Target: putative enoyl-[acyl-carrier-protein] reductase II from Moraxella equi (possibly one domain of it).

Target sequence: MLDNGADMVAVGTAFLTTYESPINPLWKKRLLSATGNDTRLTRLYSGKWARGVVTGYMQDFAQLDNDDLPNYPTLNAMTKSLRAHGATTQNSELMSLWSGVGVADCRDESMSELVARLAGMP

Starting binder sequence: QEEEEEEEEAEAFEELRREIRFEFFRLFVRERSRPRRNRSKRLKRFFRFFLRLMRFVDRRAFRRILRRQQ

The predicted pose of the binder on its target:
Amino acid sequence: MLDNGADMVAVGTAFLTTYESPINPLWKKRLLSATGNDTRLTRLYSGKWARGVVTGYMQDFAQLDNDDLPNYPTLNAMTKSLRAHGATTQNSELMSLWSGVGVADCRDESMSELVARLAGMP
Amino acid sequence: QEEEEEEEEAEAFEELRREIRFEFFRLFVRERSRPRRNRSKRLKRFFRFFLRLMRFVDRRAFRRILRRQQ
């Protein structure tokens, strides 16, 4: 479940930055500072398509053809240590920072505040 | 204090390198033992990506060490 951060993003990116969200605080910080122009689709972490905030890992591997990537789940296993190292050393450029296109709507707020905000929209 | 931080970072990068090599060997054995079509092509992609990943890690470790030793 937790390794399916892309599934949480598909439901609603705004929930990722709530106080109750279980995601890594560094990931939350990057989401709160990002705009929609800061995200890209990629297969570079797992081998499956997912959208995330652009990282140094994504930039360094940007020229690699998709056909040259190992498939899921092999690629996911190969990048697990890199992602874990990024989290442990607080280097978000190595982490998978999943995010939907609506990342600019992320706020540092409670789940209750977010639900109220969403319910108030026509 | 600066020297202690440099040693900790170097140890962390060496640990990362060891973990990636360990995962590579584990996955390589698993991929080789699978009786699947295109096994040779998949192993080639796997090995090429592993080498590129190790170079990426080495470049980042070298760049950080160089900056701090100045």

Every effect on binding described here is a computed judgment, drawn from how a structure prediction model rated the interface, and the structures are modelled too; nothing was measured.

## Candidate 1: Glu23Leu and Phe49Trp

The parent sequence here is the starting binder. Its Glu23, on helix 1, only grazes the target's Ala77 and Ser81. Its Phe49, on helix 2, sits among the target's Phe61, Leu64, Leu69, Pro70, Leu75, Met78 and Thr79. What happens when the first becomes leucine and the second a larger aromatic?

Prediction: a large predicted loss, so the parent sequence stays. The model no longer settles on a placement for the binder, so no new contacts can be read. Tryptophan may be too big for the space phenylalanine fills, but two edits came together and neither can be blamed yet.

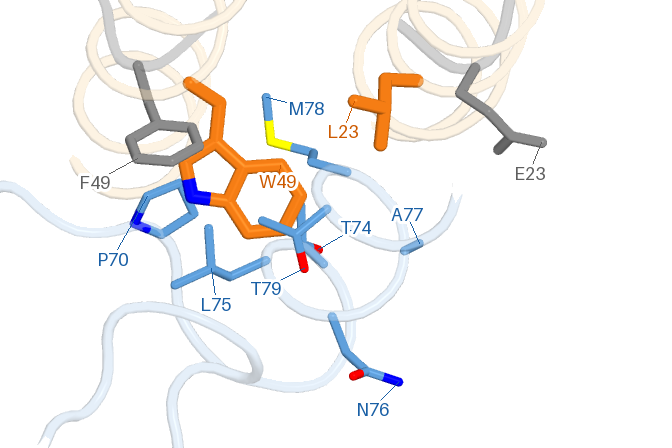
Glu23Leu and Phe49Trp laid onto the parent's pose, near target Pro70, Thr74, Ala77 and Met78, with the old side chains gray, the new ones orange and the target's residues blue. Throughout, dashed lines are the polar contacts of just the one model drawn; some don't hold up in repeat predictions, and the text doesn't count them.

## Candidate 2: Arg52Leu and Arg64Ala

Binder Arg52, on helix 2, hydrogen-bonds to the backbone of target Asp60 and lies against target Phe61. Arg64, further along the helix, just reaches target Asn91. Can the binder give up both charges?

Prediction: no real change, and the parent sequence is kept. Leu52 still lies against Phe61 and adds Leu64, while Ala64 makes no lasting contact. The added greasy contact possibly makes up for the lost hydrogen bond.

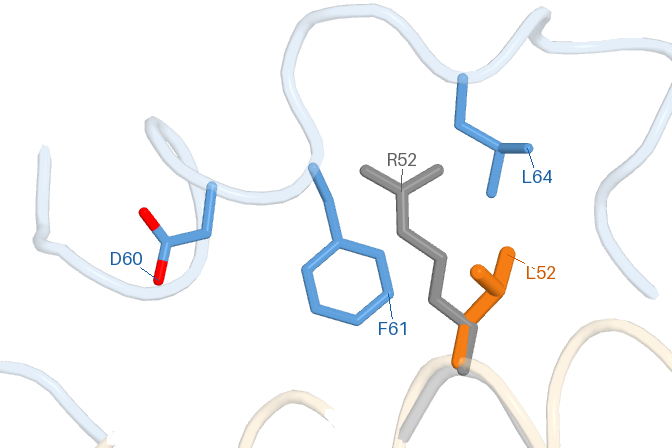
Arg52Leu beside target Asp60, Phe61 and Leu64.

## Candidate 3: Phe49Trp

Here the tryptophan edit is made alone, in the same pocket of Phe61, Leu64, Leu69, Pro70, Leu75, Met78 and Thr79 on the target. Does it fare differently without Glu23Leu?

Prediction: again a large predicted loss, and the edit is dropped. The binder's placement is uncertain once more. With no second edit to share the blame, the tryptophan is enough to cause the loss, and its extra bulk is the likely reason.

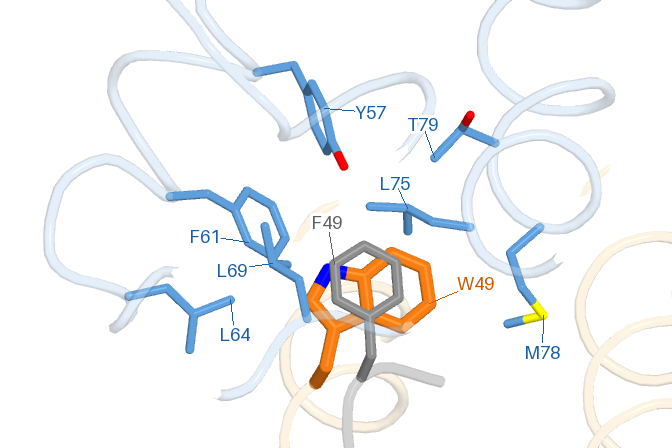
Phe49Trp near target Phe61, Leu64, Leu69, Leu75 and Met78.

## Candidate 4: Leu16Ile and Phe49Ala

If larger fails at position 49, what about much smaller? Phe49Ala removes nearly all of the side chain facing that pocket. Leu16Ile, on helix 1, reshapes a residue that rests on target Ser81, Leu82 and His85.

Prediction: this is a far poorer predicted binder, and the parent sequence stands. No dependable pose emerges. Alanine probably leaves the pocket poorly filled, though the isoleucine edit could also contribute.

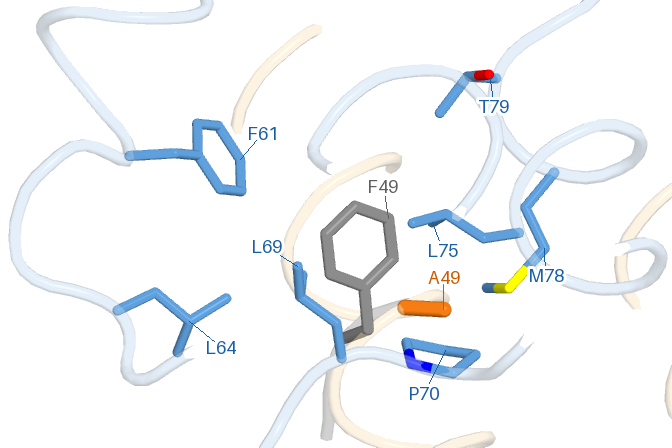
Phe49Ala laid onto the parent's pose, near target Phe61, Leu64, Leu69, Pro70 and Met78.

## Candidate 5: Phe56Glu

Binder Phe56, on helix 2, lies against target Tyr57, Asp60, Phe61, Leu82 and Leu94. Would an acid be accepted there?

Prediction: a large predicted loss; phenylalanine stays. The model cannot place this variant with confidence. A negative charge among mostly greasy residues, and close to the negative Asp60, is a likely cause.

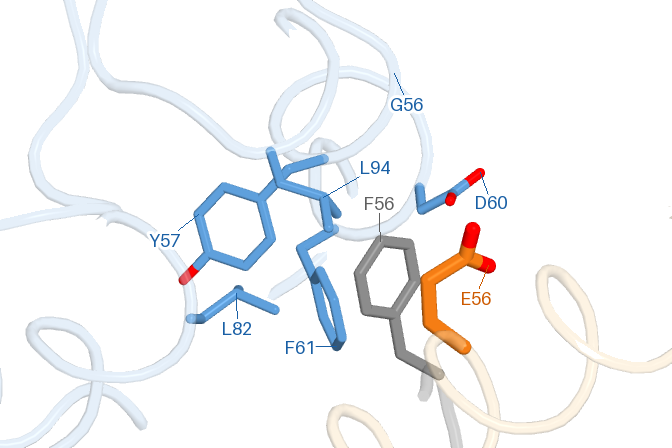
Phe56Glu near target Tyr57, Asp60, Phe61, Leu82 and Leu94.

## Candidate 6: Leu16Gln and Arg52Met

Leu16 touches target Ser81, Leu82 and His85; Arg52 bonds to the backbone of Asp60 and leans on Phe61. One edit makes a greasy residue polar, the other a charged residue greasy. Does the swap balance out?

Prediction: it does not, and the predicted loss is large. The parent sequence is unchanged. The pose is unreliable, so there are no contacts to compare. Glutamine may suit the Leu82 side of the target less well than leucine, but the pair of edits leaves the cause open.

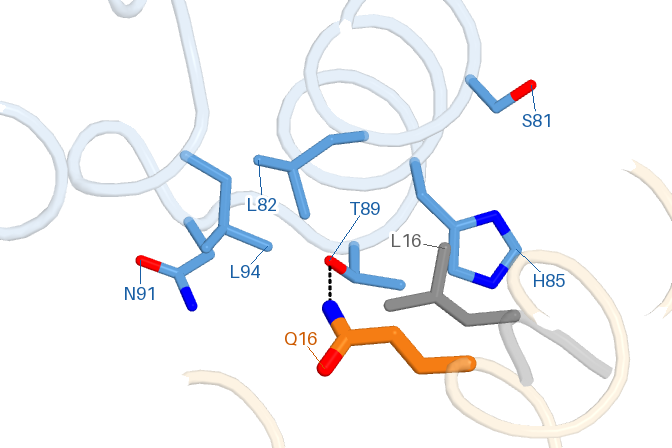
Leu16Gln near target Ser81, Leu82 and His85.

## Candidate 7: Glu19Gln

Glu19, on helix 1, makes only light contact with target Ser81. Does its negative charge matter?

Prediction: binding is expected to stay level, and the parent sequence keeps its glutamate. Gln19 grazes Ser81 just as before, while binder Arg45 picks up a contact with target Pro70. The two side chains are similar in size, and the charge seems to do little here.

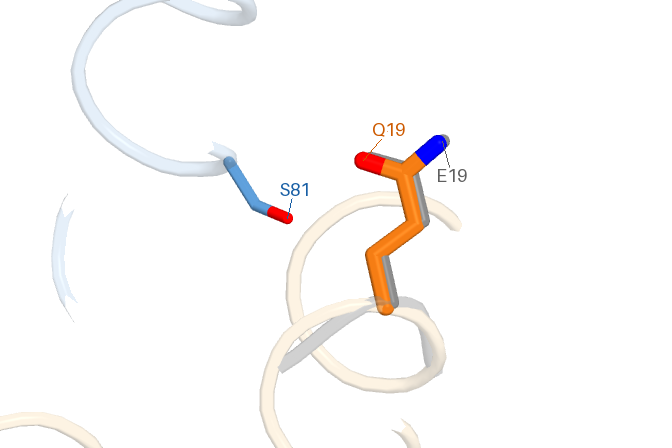
Glu19Gln beside target Ser81.

## Candidate 8: Leu16Phe and Phe56Leu

This candidate puts a phenylalanine at 16, against target Ser81, Leu82 and His85, and a leucine at 56, against Tyr57, Asp60, Phe61, Leu82 and Leu94. Both positions stay greasy. Is that enough?

Prediction: no; a large predicted loss, and neither edit is carried forward. The model gives no trustworthy placement. Size and shape appear to matter as well as greasiness, but which position is at fault cannot be told.

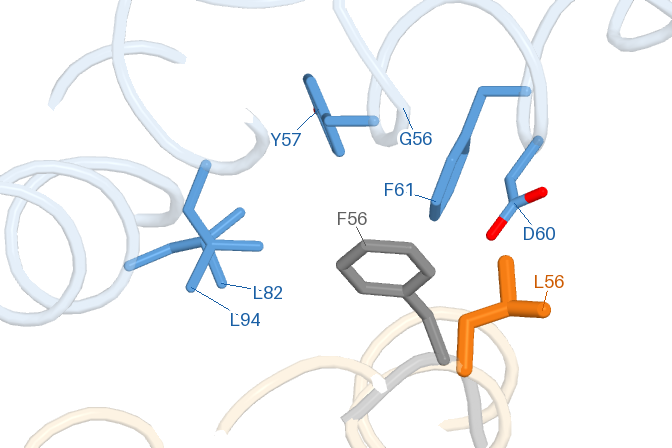
Phe56Leu laid onto the parent's pose, near target Tyr57, Asp60, Phe61, Leu82 and Leu94.

## Candidate 9: Ala12Tyr and Glu19Ala

Ala12, on helix 1, just meets target His85, and Glu19 grazes Ser81. Could a large aromatic at 12 gain new contact while 19 is trimmed?

Prediction: a poorer predicted binder by a plain margin, so the parent sequence remains. Tyr12 does gain contact with His85 and Thr89, and Ala19 still grazes Ser81. Elsewhere, though, Leu16 loses Ser81 and Arg60 loses its salt bridge with Asp60. The new contact may come at the expense of older ones.

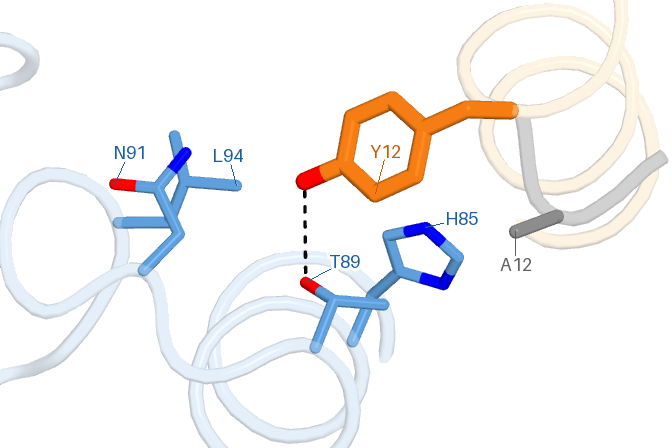
Ala12Tyr near target His85, Thr89 and Leu94.

## Candidate 10: Arg45Lys

Arg45, on helix 2, hydrogen-bonds to the backbone of target Asp67 and lies along Asp68 and Leu69. Does it matter which positive residue sits here?

Prediction: a predicted gain, and Arg45Lys joins the parent sequence. Lys45 keeps the bond to Asp67 and the contact with Asp68 but lets go of Leu69, and Arg60 loses its salt bridge with Asp60. The positive charge beside two acids is preserved, yet these contacts do not explain why lysine should do better.

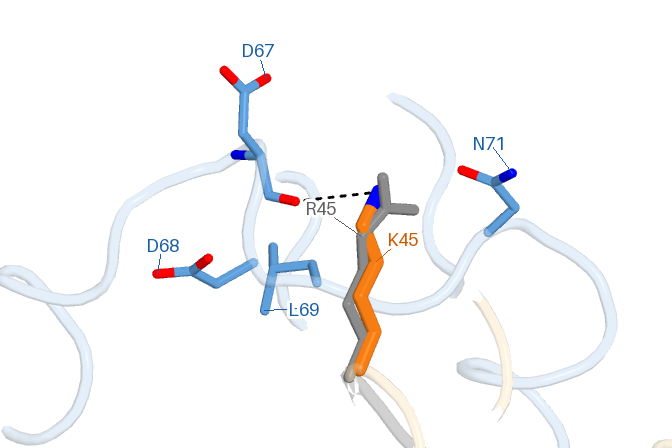
Arg45Lys near target Asp67, Asp68 and Leu69.

## Candidate 11: Phe46Ile

The parent sequence now carries Lys45. Next to it, Phe46 lies against target Thr74 and Met78. What if this aromatic becomes a smaller, branched greasy residue?

Prediction: the edit gives a better predicted binder and is carried forward. Ile46 keeps Thr74 and Met78 and adds Pro70. A compact greasy side chain probably fits this patch well.

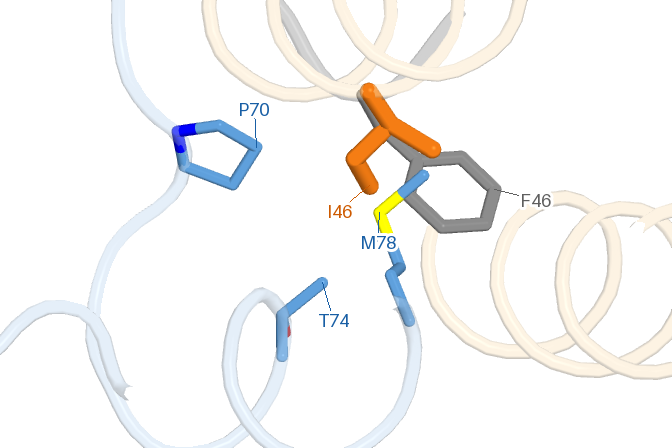
Phe46Ile near target Pro70, Thr74 and Met78.

## Candidate 12: Val57Trp

With Lys45 and Ile46 in place, attention moves to Val57 on helix 2, which only brushes target Leu82. Is there room for a much larger side chain?

Prediction: apparently not, since the predicted loss is large. Valine is retained. The model finds no secure pose, and tryptophan's bulk is the likely problem.

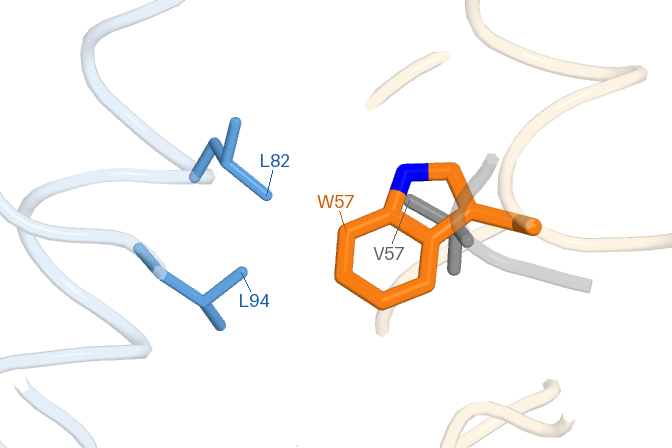
Val57Trp near target Leu82 and Leu94.

## Candidate 13: Ala12Gly and Phe56Tyr

Ala12 lightly touches target His85. Phe56 covers Tyr57, Asp60, Phe61, Leu82 and Leu94. Can one lose its methyl group and the other gain a hydroxyl?

Prediction: the two edits together leave predicted binding about where it was, and neither is adopted. Gly12 still brushes His85, and Tyr56 touches the same five target residues as Phe56. Tyrosine keeps the aromatic ring, which may be why it is tolerated.

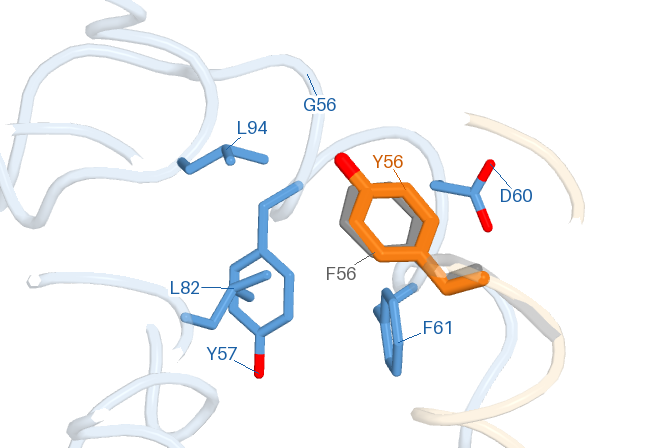
Phe56Tyr near target Tyr57, Asp60, Phe61, Leu82 and Leu94.

## Candidate 14: Ala10Val

Ala10, near the start of helix 1, has no lasting contact with the target. Does a larger greasy residue find one?

Prediction: no meaningful shift, and alanine stays. Val10 has no lasting contact either, which fits a position away from the interface.

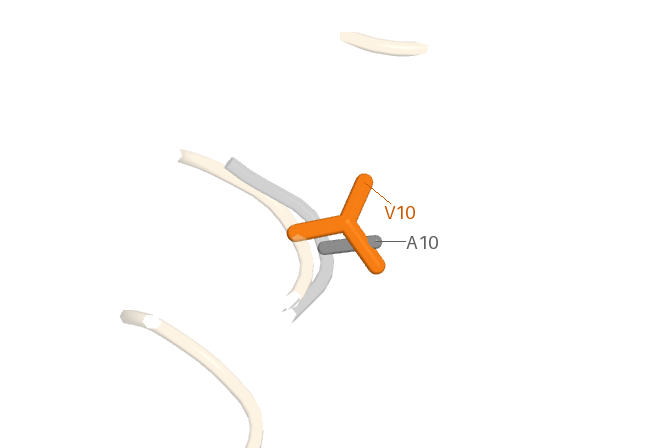
Ala10Val, with no target residue close enough to be drawn.

## Candidate 15: Phe56Tyr

This is the tyrosine edit without Ala12Gly, facing the same Tyr57, Asp60, Phe61, Leu82 and Leu94. Does it show an effect of its own?

Prediction: it holds level with the parent sequence, which keeps phenylalanine for now. The five contacts are unchanged. The added hydroxyl seems neither to help nor to harm here.

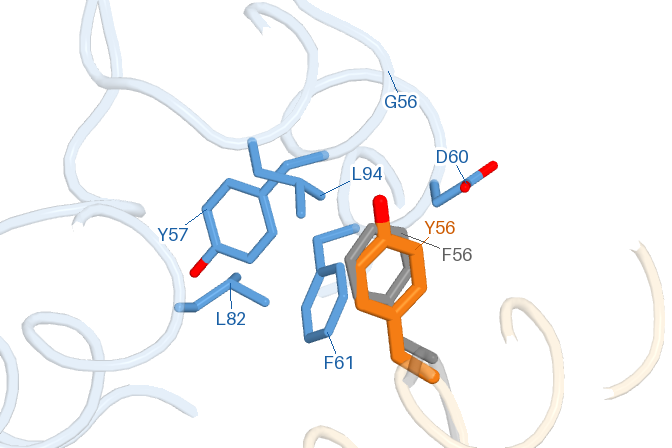
Phe56Tyr, made alone, near target Tyr57, Asp60, Phe61, Leu82 and Leu94.

## Candidate 16: Leu66Ile

Leu66, late in helix 2, makes no lasting contact with the target. Does changing its shape matter?

Prediction: the two sequences are rated much the same, and leucine remains. Ile66 does not reach the target either, so a similar greasy residue makes little difference.

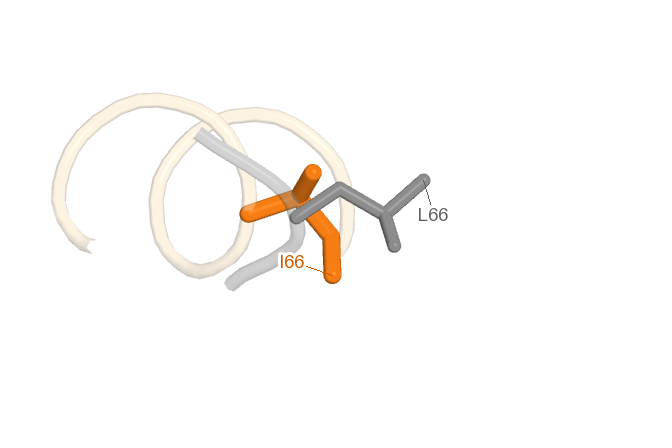
Leu66Ile, with no target residue close enough to be drawn.

## Candidate 17: Phe56Tyr and Arg60Leu

Tyrosine at 56 returns, this time with a change one helical turn on. In the current parent sequence, Arg60 only skims target Gly56, Tyr57, Glu93 and Leu94. Does a greasy residue use that spot better?

Prediction: a predicted gain, and both edits enter the parent sequence. Leu60 now rests on Leu94. Tyr56 keeps its five contacts and adds a hydrogen bond to the backbone of Tyr57. Since the tyrosine alone changed nothing, the gain seems to need the leucine, perhaps through its greasy contact with Leu94. Arg60Leu was never tried alone, so the two may also work together.

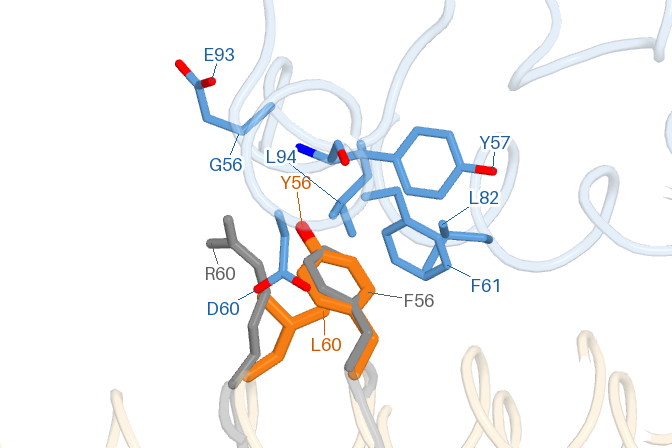
Phe56Tyr and Arg60Leu near target Tyr57, Asp60, Phe61, Leu82 and Leu94.

## Candidate 18: Ala10Val and Ala12Gly

The parent sequence now holds Lys45, Ile46, Tyr56 and Leu60. On helix 1, Ala10 makes no lasting contact, and Ala12 lightly meets target His85 and Thr89. Do two small edits here add up to anything?

Prediction: nothing notable, and both alanines stay. Val10 remains out of reach, and Gly12 keeps only its light touch on His85. So little contact is at stake that a flat result is unsurprising.

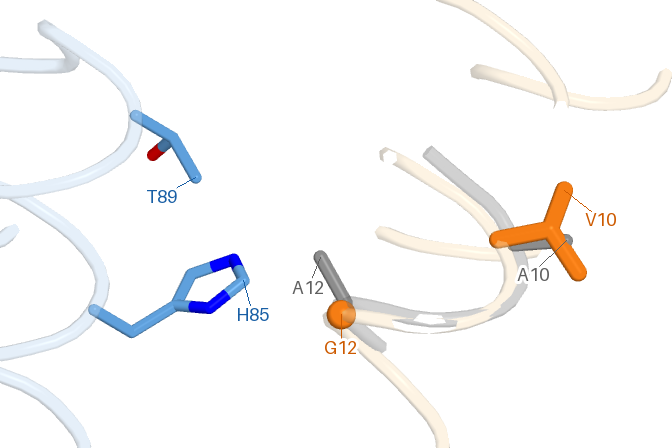
Ala10Val and Ala12Gly, with target His85 and Thr89.

## Candidate 19: Ala12Gly

Finally, Ala12Gly is made by itself, where alanine brushes target His85 and Thr89. Does the missing methyl group show?

Prediction: no clear difference, so the parent sequence is kept. Gly12 still brushes His85 but not Thr89, and neighboring Phe13 loses its contact with His85. These contacts seem to count for little.

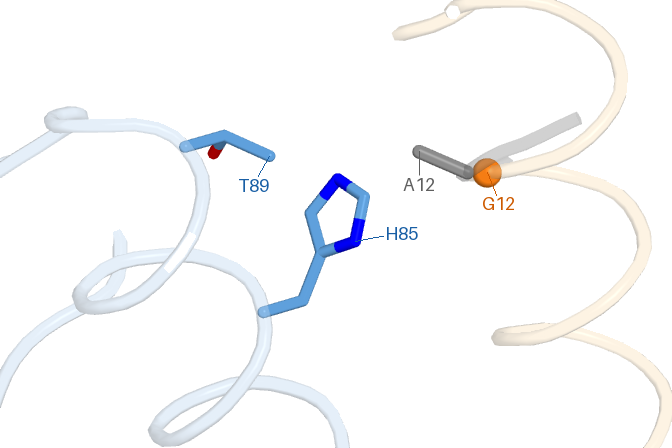
Ala12Gly near target His85 and Thr89.

## The final design

The best predicted binder is the parent sequence formed at candidate 17, which differs from the start by Arg45Lys, Phe46Ile, Phe56Tyr and Arg60Leu. Overall, it shows a large predicted gain over the starting binder.

Final binder sequence: QEEEEEEEEAEAFEELRREIRFEFFRLFVRERSRPRRNRSKRLKKIFRFFLRLMRYVDRLAFRRILRRQQ

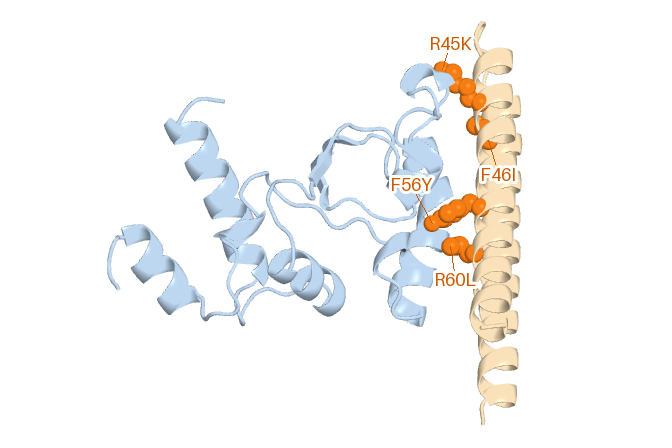
The whole final complex, with the target pale blue, the binder pale orange and the side chains that differ from the start shown as orange spheres.

## What this target wants from a binder

The predictions favor a greasy face on helix 2, with charge at its edges. Position 49 matters most clearly: phenylalanine suits the pocket around target Phe61, Leu69 and Met78, tryptophan fails even alone, and alanine fails alongside another edit. Position 56 favors an aromatic ring. Phenylalanine and tyrosine rate alike, glutamate brings a large predicted loss, and leucine does poorly in a pair that leaves its own share unclear.

Position 46 favors isoleucine over phenylalanine beside target Pro70, Thr74 and Met78. Position 60 appears to favor leucine near target Leu94, though this was seen only together with Tyr56. At position 45, a positive residue suits target Asp67 and Asp68, with lysine preferred to arginine for reasons the contacts leave open.

On helix 1, Leu16 is best kept against target Ser81, Leu82 and His85. Isoleucine, glutamine and phenylalanine all came with large predicted losses, but always beside a second edit. Leu27, which meets target Ala77 and Met78, was never varied.

Target Asp60 draws positive charge: in the final model, Arg52, Arg59 and Arg63 all form salt bridges with it. Arg52 still may not be essential, since leucine there held level when paired with Arg64Ala.

The predictions advise against tryptophan at 49 or 57 and against an acid at 56. Positions 10 and 66, away from the target, accept the small changes tried, as does 12 with glycine, so they offer little to gain. Tyrosine at 12 was tried only with Glu19Ala, and that pair lost ground.